# Reshaping a nanobody against a NifU C-terminal domain protein

The target is a NIF system FeS cluster assembly protein from Burkholderiaceae that contains a NifU C-terminal domain. The binder is a 117-residue nanobody, numbered sequentially rather than by an antibody scheme.

Target sequence: MSAQLDDFRRALTPTREGLEAAGFDFEVSEVEGRMKLKVIAGAGACEDCLVPKSLFRDMAVAEIREAGLPERDFDIVYPVDGRRS

Starting nanobody: QVQLVESGGGLVQAGDSLRLSCAASGRTSSILGMGWFRQAPGKERERVASIDLGDSETDYADSVKGRFTISRDNAKRTLYLQMNTLKPEDTAVYYCAAFEGVIFSYWGQGTQVTVSS

Computed backbone of the complex, before any changes:
Amino acid sequence: MSAQLDDFRRALTPTREGLEAAGFDFEVSEVEGRMKLKVIAGAGACEDCLVPKSLFRDMAVAEIREAGLPERDFDIVYPVDGRRS
Amino acid sequence: QVQLVESGGGLVQAGDSLRLSCAASGRTSSILGMGWFRQAPGKERERVASIDLGDSETDYADSVKGRFTISRDNAKRTLYLQMNTLKPEDTAVYYCAAFEGVIFSYWGQGTQVTVSS
Repeated sequence: MSAQLDDFRRALTPTREGLEAAGFDFEVSEVEGRMKLKVIAGAGACEDCLVPKSLFRDMAVAEIREAGLPERDFDIVYPVDGRRS
Repeated sequence: QVQLVESGGGLVQAGDSLRLSCAASGRTSSILGMGWFRQAPGKERERVASIDLGDSETDYADSVKGRFTISRDNAKRTLYLQMNTLKPEDTAVYYCAAFEGVIFSYWGQGTQVTVSS
């Protein structure tokens, strides 16, 4: 399973590189059979410049399909999700 | 390189309607979606609305739902924002933006919208 997780991380390289260029970090993990795609804001990152989560999901799914990997359920976590109580 | 040029801003009164336009030019074939942002004096820039150019799926900020409508003209590569029932709180510089990944990375120069009470 960890080897499969690394395959998904590699497939999502275009997304990760775009996020890193905009000042974000990007973590990919697996929880109970679902992939968690976590976007972490660095200093000065424009959080509102992130696309809506539904579009983020569609792009991630397309990258996974392009790499020939099986479709997985995704949980998308944006920085604001952790600050809103 | 993609260029975005906004137009249609101005001074209106509360309750009025206004339609913003955004013309996209250059290498637009890579653009996956577009949106409108606004920034009021002393406030952070906020997303107002966005549209996926592939399936026309839209997203709106809660503060504008039911009043603003984002749309596009496929033939002209033009994005619109129809703003109805305008309020003084809508006063801001409105920016057109586009994305080809998970970040809005192309921006116009902005157009001022001022709503007087």

The target's site combines helical residues (Thr15, Gly18, Leu19, Ala22, Asp48, Cys49, Leu55, Phe56, Met59), the strand residue Phe24, and a loop from Leu50 to Pro52.

All structures here are predicted, and every binding outcome is computed from them, not measured. Each mutant is made from and compared with the incumbent, the best design so far.

## Leucine 32 to isoleucine, glycine 101 to leucine, phenylalanine 104 to isoleucine

Logged these three changes. Predicted affinity: much worse. In the incumbent, Leu32 in CDR1 meets target Met59, while in CDR3 Gly101 grazes the target and Phe104 hydrogen-bonds to target Cys49, backbone to backbone. The mutant cannot be placed reliably, so the cause is unresolved.

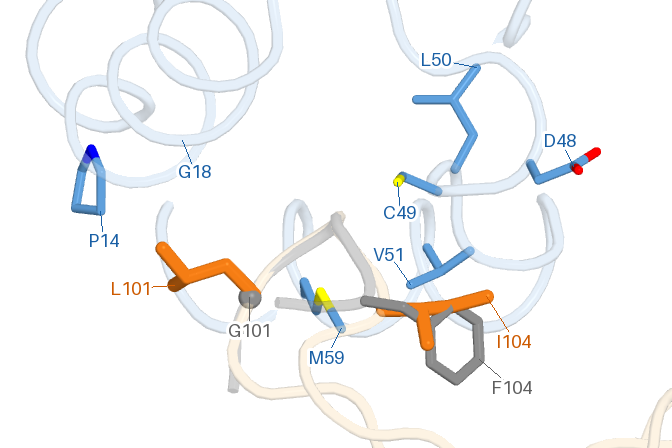
Glycine 101 to leucine and phenylalanine 104 to isoleucine near target Cys49 and Val51, with old side chains gray, new ones orange and the target blue. Each close-up shows one of several predicted models, with close polar atoms joined by dashes; the description keeps to bonds found in a majority of the models.

## Phenylalanine 99 to serine, valine 102 to histidine

What this CDR3 pair does to predicted binding is leave it about level. Phe99 covers target Val51, Leu55 and Met59; serine only brushes Val51. His102 keeps valine's contacts with target Thr15, Leu19, Phe56 and the Val51 backbone, adding Met59 and a hydrogen bond to Thr15. Gains may offset losses, and the incumbent stays.

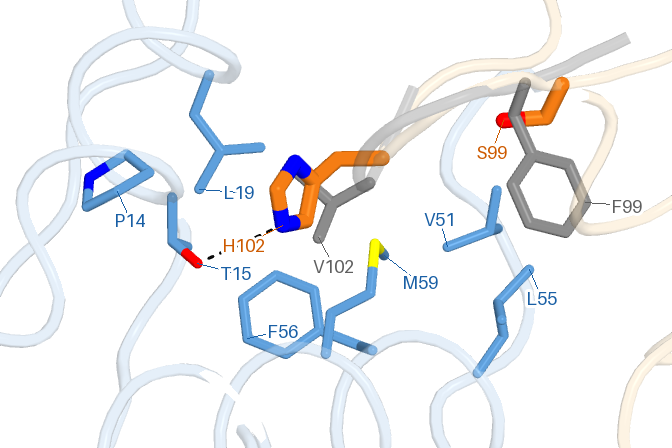
Phenylalanine 99 to serine and valine 102 to histidine, with target Thr15, Val51 and Met59.

## Aspartate 52 to asparagine, phenylalanine 99 to leucine, isoleucine 103 to leucine

The affinity prediction here is a steep decline from the incumbent. Originally, Asp52 in CDR2 lies against target Leu55, and Ile103 in CDR3 sits among target Leu19, Ala22, Phe24, Cys49 and Leu50. No dependable complex emerges to separate the changes.

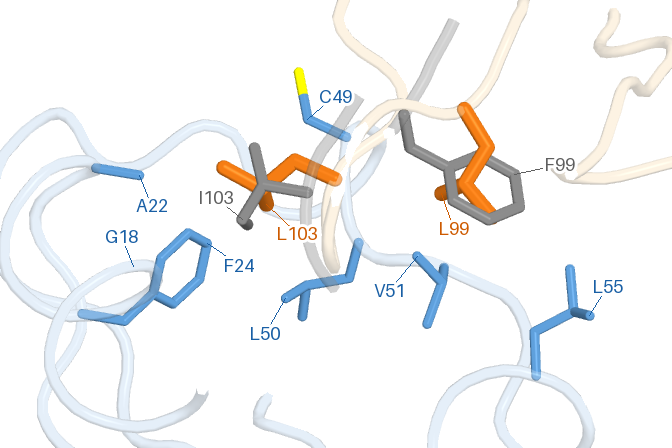
Phenylalanine 99 to leucine and isoleucine 103 to leucine, with target Phe24, Val51 and Leu55.

## Phenylalanine 99 to leucine

Logged phenylalanine 99 to leucine alone. Predicted affinity: much worse. The binding mode becomes uncertain, so this change could account for the previous result. A branched chain apparently cannot stand in for the flat ring, although both are hydrophobic.

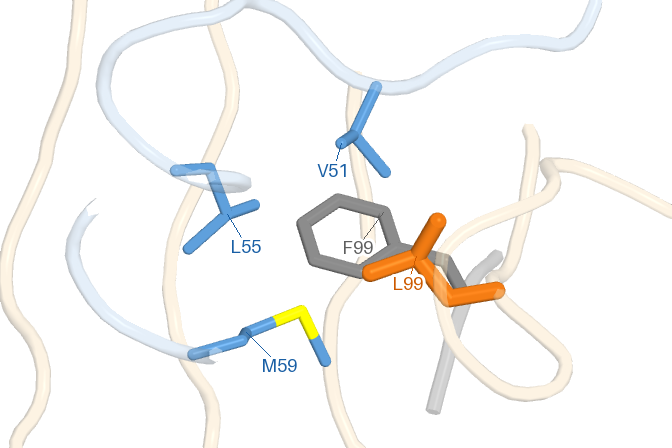
Phenylalanine 99 to leucine beside target Val51, Leu55 and Met59.

## Aspartate 52 to asparagine, valine 102 to isoleucine

These two changes weaken predicted binding. Asparagine removes a negative charge near target Asp58, and isoleucine adds bulk where valine meets target Leu19 and Phe56. The mutant's placement is too uncertain to explain the loss.

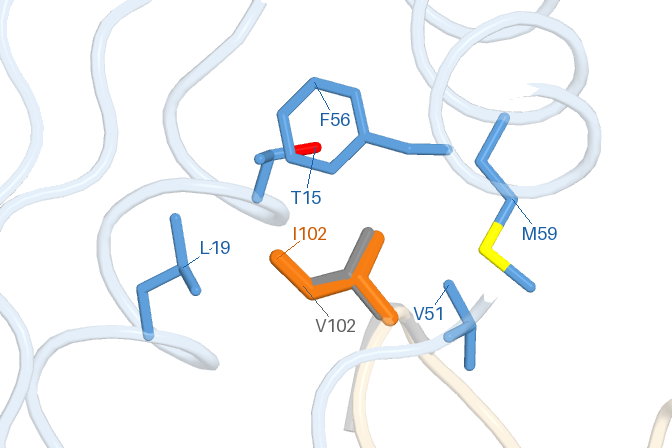
Valine 102 to isoleucine near target Thr15, Leu19 and Phe56.

## Leucine 32 to isoleucine

For leucine 32 to isoleucine alone, computed affinity declines. Both side chains reach target Met59. Binder Arg45 gains a salt bridge to target Asp48, but framework Arg47 loses its backbone hydrogen bond there, and CDR2 loses contacts with target Pro52 and Leu55. The altered branching may shift how the nanobody sits.

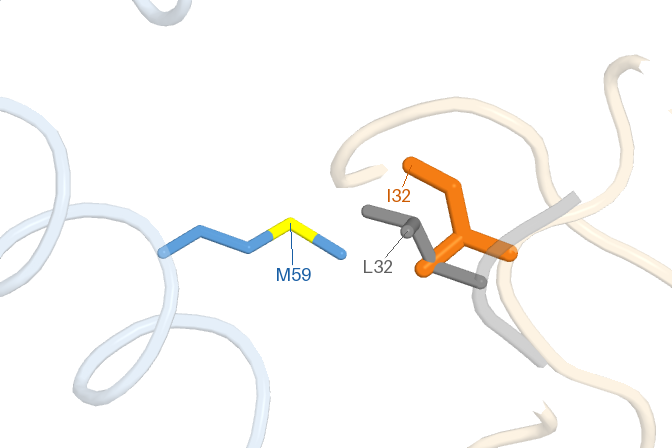
Leucine 32 to isoleucine beside target Met59.

## Aspartate 59 to asparagine, phenylalanine 99 to methionine, glycine 101 to asparagine

Logged this trio. Predicted affinity: much worse. The incumbent's Asp59, in CDR2, rests against target Pro52, and its Gly101 skims target Val51 and Met59. Without a trustworthy model of the mutant complex, no single change can be blamed.

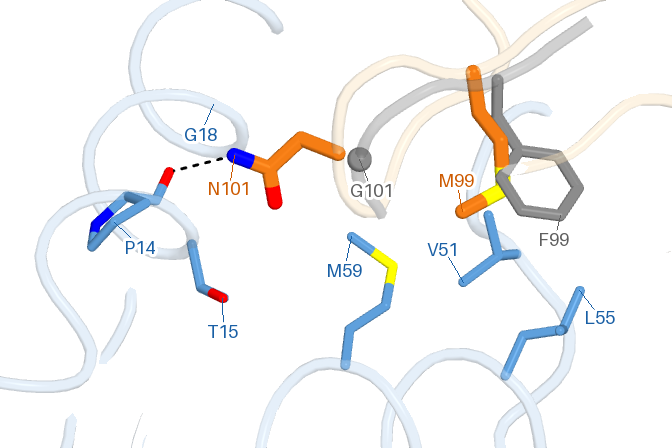
Phenylalanine 99 to methionine and glycine 101 to asparagine, with target Val51, Leu55 and Met59.

## Leucine 32 to tyrosine, aspartate 52 to tryptophan, valine 102 to alanine

What these changes do to predicted binding is weaken it. Tyr32 keeps target Met59 and Trp52 newly reaches it, but binder Phe99 loses it, perhaps displaced by the added rings. The smaller Ala102 gives up target Thr15, and binder Arg47 loses its hydrogen bond to target Asp48.

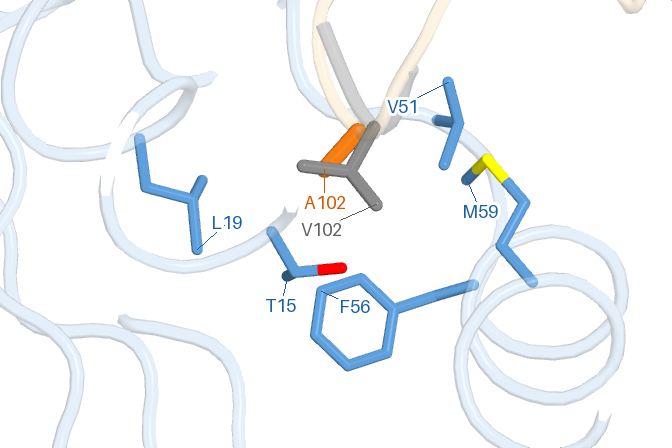
Valine 102 to alanine near target Thr15, Leu19 and Phe56.

## Leucine 53 to valine, valine 102 to proline, isoleucine 103 to valine

The affinity prediction is an improvement, and all three changes enter the incumbent. Pro102 keeps valine's contacts and adds target Gly18. Val103 holds target Ala22, Phe24 and Cys49 while releasing Leu19 and Leu50. Position 53, in CDR2, makes no lasting contact either way. Proline may stiffen the loop helpfully, though its share is not isolated.

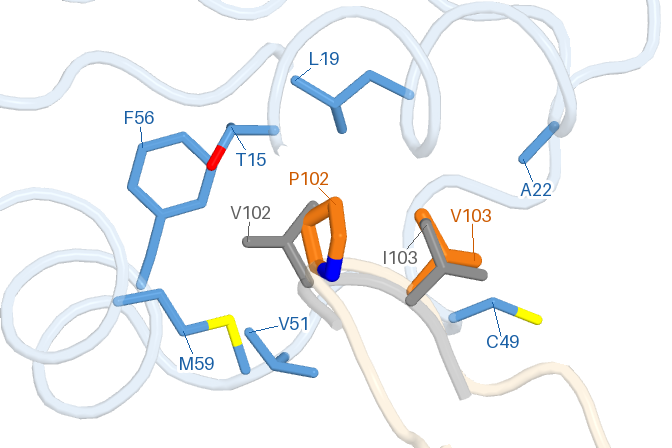
Valine 102 to proline and isoleucine 103 to valine, with target Leu19, Ala22 and Phe56.

## Proline 102 to threonine

Logged proline 102 to threonine. Predicted affinity: worse. Threonine retains target Phe56 and the backbone bond to Val51 but loses Thr15, Gly18 and Leu19. Proline's compact ring seems to fit that helix face better.

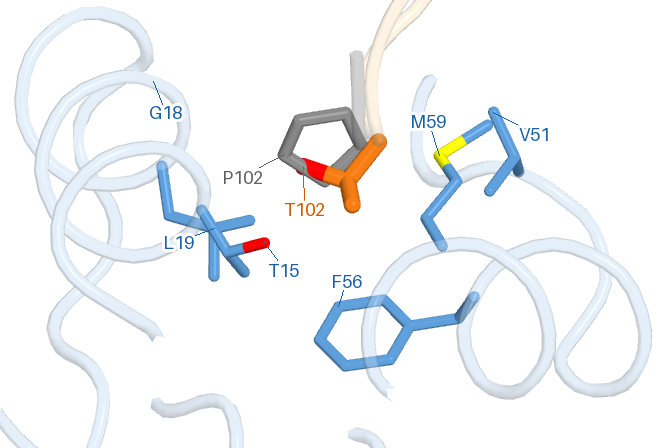
Proline 102 to threonine near target Thr15, Gly18 and Leu19.

## Phenylalanine 99 to isoleucine

Changing phenylalanine 99 to isoleucine greatly weakens predicted binding. Isoleucine keeps target Val51 but not Leu55 or Met59, and binder Phe104 loses target Val51. As with leucine, branched bulk may fit poorly here.

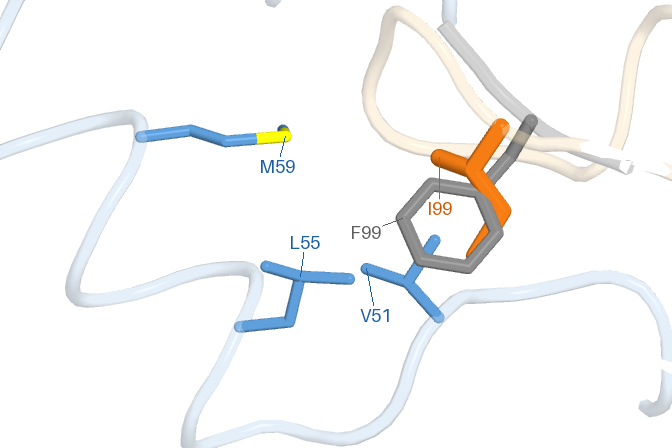
Phenylalanine 99 to isoleucine beside target Val51, Leu55 and Met59.

## Phenylalanine 99 to alanine

For phenylalanine 99 to alanine, computed affinity improves, giving a new incumbent. Alanine gives up the ring's contacts and merely grazes target Val51, so lost contacts alone cannot explain the isoleucine result. Binder Glu57 moves away from the like-charged target Asp58, but it does so with isoleucine too. A small side chain may let CDR3 settle more easily.

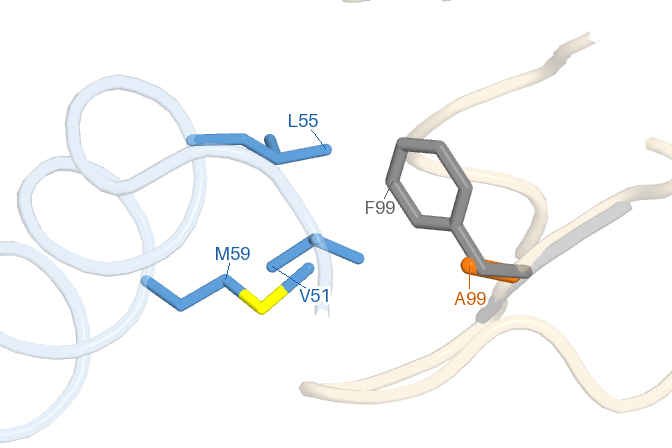
Phenylalanine 99 to alanine beside target Val51, Leu55 and Met59.

## Glycine 101 to glutamate, valine 103 to threonine

Logged both changes. Predicted affinity: much worse. Glu101 only skims target Gly18, Val51 and Met59. Thr103 keeps valine's contacts and adds target Leu50, while binder Phe37 and Phe104 stop packing against target Cys49. Either new polar group could be costly on this largely nonpolar surface.

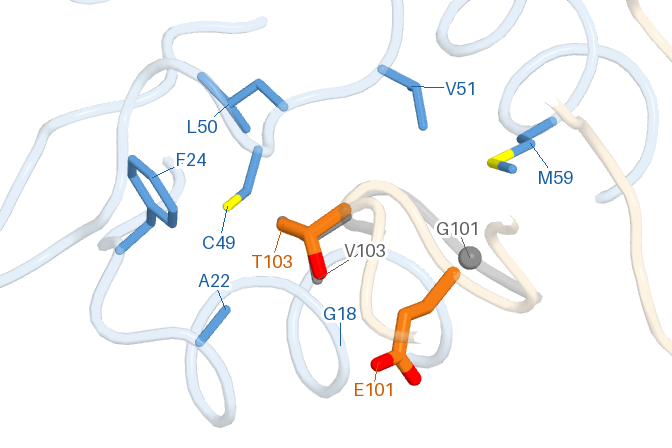
Glycine 101 to glutamate and valine 103 to threonine, with target Gly18, Phe24 and Cys49.

## Serine 50 to arginine, alanine 99 to valine, proline 102 to isoleucine

What this trio does to predicted binding is weaken it sharply. Ser50 in CDR2 lightly touches target Pro52 in the incumbent, and all three replacements add bulk. Crowding is plausible, but no reliable arrangement is found to show it.

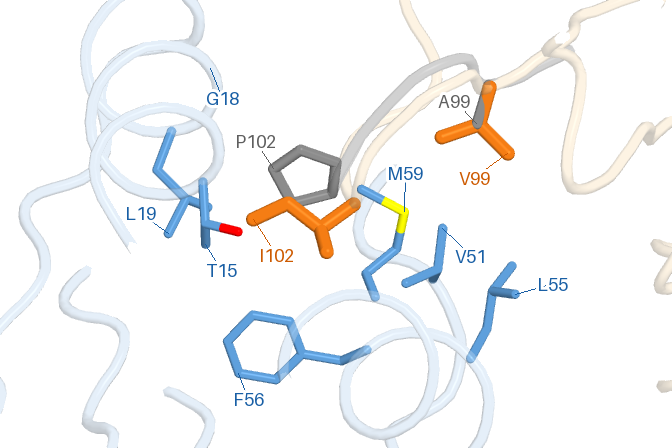
Alanine 99 to valine and proline 102 to isoleucine, with target Leu19, Val51 and Phe56.

## Glycine 33 to arginine, methionine 34 to leucine

The affinity prediction is an improvement, and both CDR1 changes carry forward. Gly33 hardly reaches target Leu55, whereas arginine's long chain lies against it and Pro52. Binder Asp52 and Asp55 no longer sit near target Asp58, which may ease repulsion. Position 34 has no steady contact before or after, though an indirect contribution remains possible.

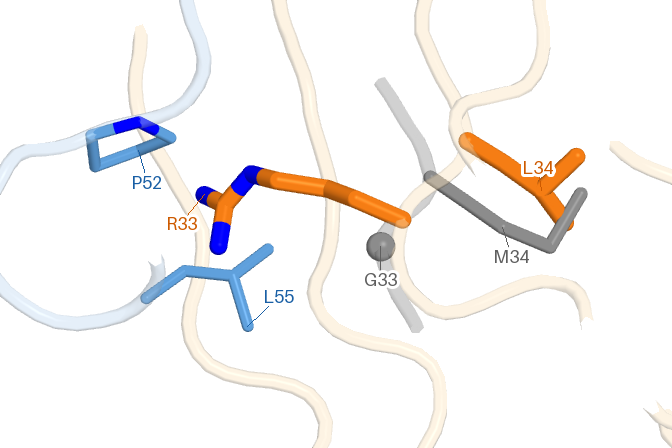
Glycine 33 to arginine and methionine 34 to leucine, with target Pro52 and Leu55.

## Arginine 33 to isoleucine, valine 103 to isoleucine, phenylalanine 104 to tryptophan

Logged these three changes. Predicted affinity: much worse. Ile33 keeps target Pro52 and Leu55, and Ile103 trades target Leu19 and Phe24 for Leu50. Trp104 adds target Val51 and a hydrogen bond to the Leu50 backbone. However, binder Phe37 loses target Cys49 and Arg47 loses target Asp48, suggesting that extra bulk pushes the framework away.

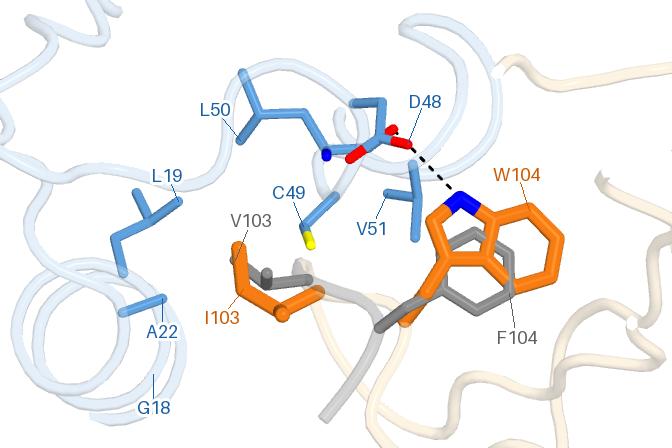
Valine 103 to isoleucine and phenylalanine 104 to tryptophan, with target Asp48, Cys49 and Leu50.

## Phenylalanine 104 to leucine

Changing phenylalanine 104 to leucine weakens predicted binding. Both the backbone bond and the packing with target Cys49 survive, so local contacts explain little. Binder Leu32 loses target Leu55 and Pro102 loses target Thr15, hinting that the ring helps position the loops.

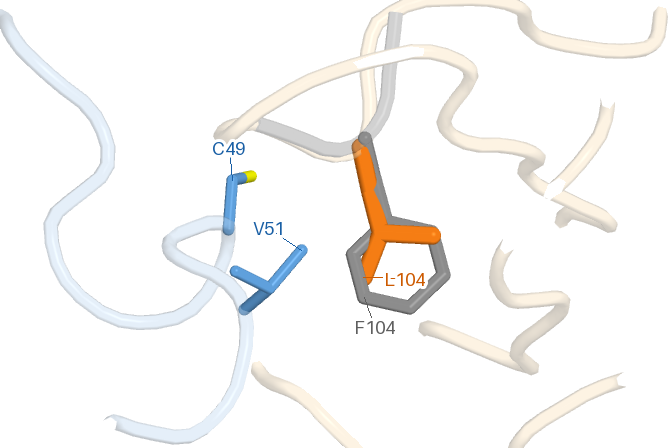
Phenylalanine 104 to leucine beside target Cys49 and Val51.

## Glycine 101 to leucine, valine 103 to isoleucine

For this pair, computed affinity declines. Leu101 reaches target Pro14, and Ile103 exchanges target Leu19 for Leu50. Between them, Pro102 loses target Gly18 and Leu19, perhaps lifted off the helix by its larger neighbors.

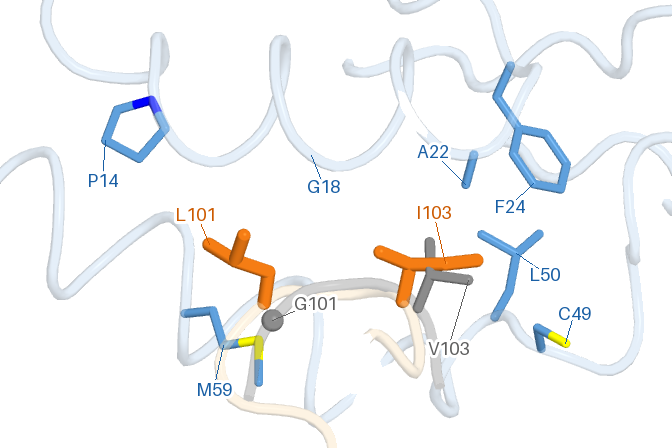
Glycine 101 to leucine and valine 103 to isoleucine, with target Pro14, Gly18 and Leu50.

## The final design and what the target favors

The best design carries Arg33, Leu34, Val53, Ala99, Pro102 and Val103. Its interface is modelled confidently, and its predicted binding is far better than the starting nanobody's.

Final sequence: QVQLVESGGGLVQAGDSLRLSCAASGRTSSILRLGWFRQAPGKERERVASIDVGDSETDYADSVKGRFTISRDNAKRTLYLQMNTLKPEDTAVYYCAAAEGPVFSYWGQGTQVTVSS

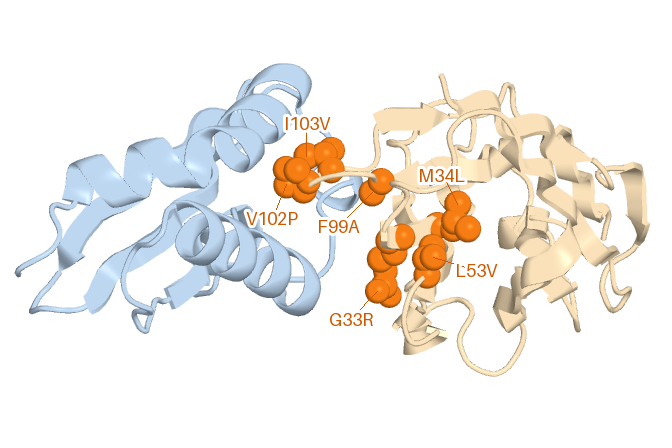
The final complex, target pale blue and binder pale orange, with side chains that differ from the start as orange spheres.

The predictions favor a compact, nonpolar CDR3. Proline suits position 102, against target Thr15, Gly18, Leu19, Phe56 and Met59. Valine at 103 meets target Leu19, Ala22, Phe24 and Cys49, and phenylalanine is preferred at 104. Backbone hydrogen bonds from 102 and 104 to target Val51 and Cys49 anchor the loop.

Around it, the predictions favor Leu32 and Arg33 over the target's Pro52, Leu55 and Met59, with framework Phe37, Arg47 and Trp107 holding target Asp48 and Cys49. Position 99 does best with alanine and tolerates phenylalanine, but disfavors medium-sized aliphatic chains. Glycine is the safest choice at 101, though its replacements appear only alongside other changes. Added bulk is best avoided wherever it gains a local contact at the expense of these others.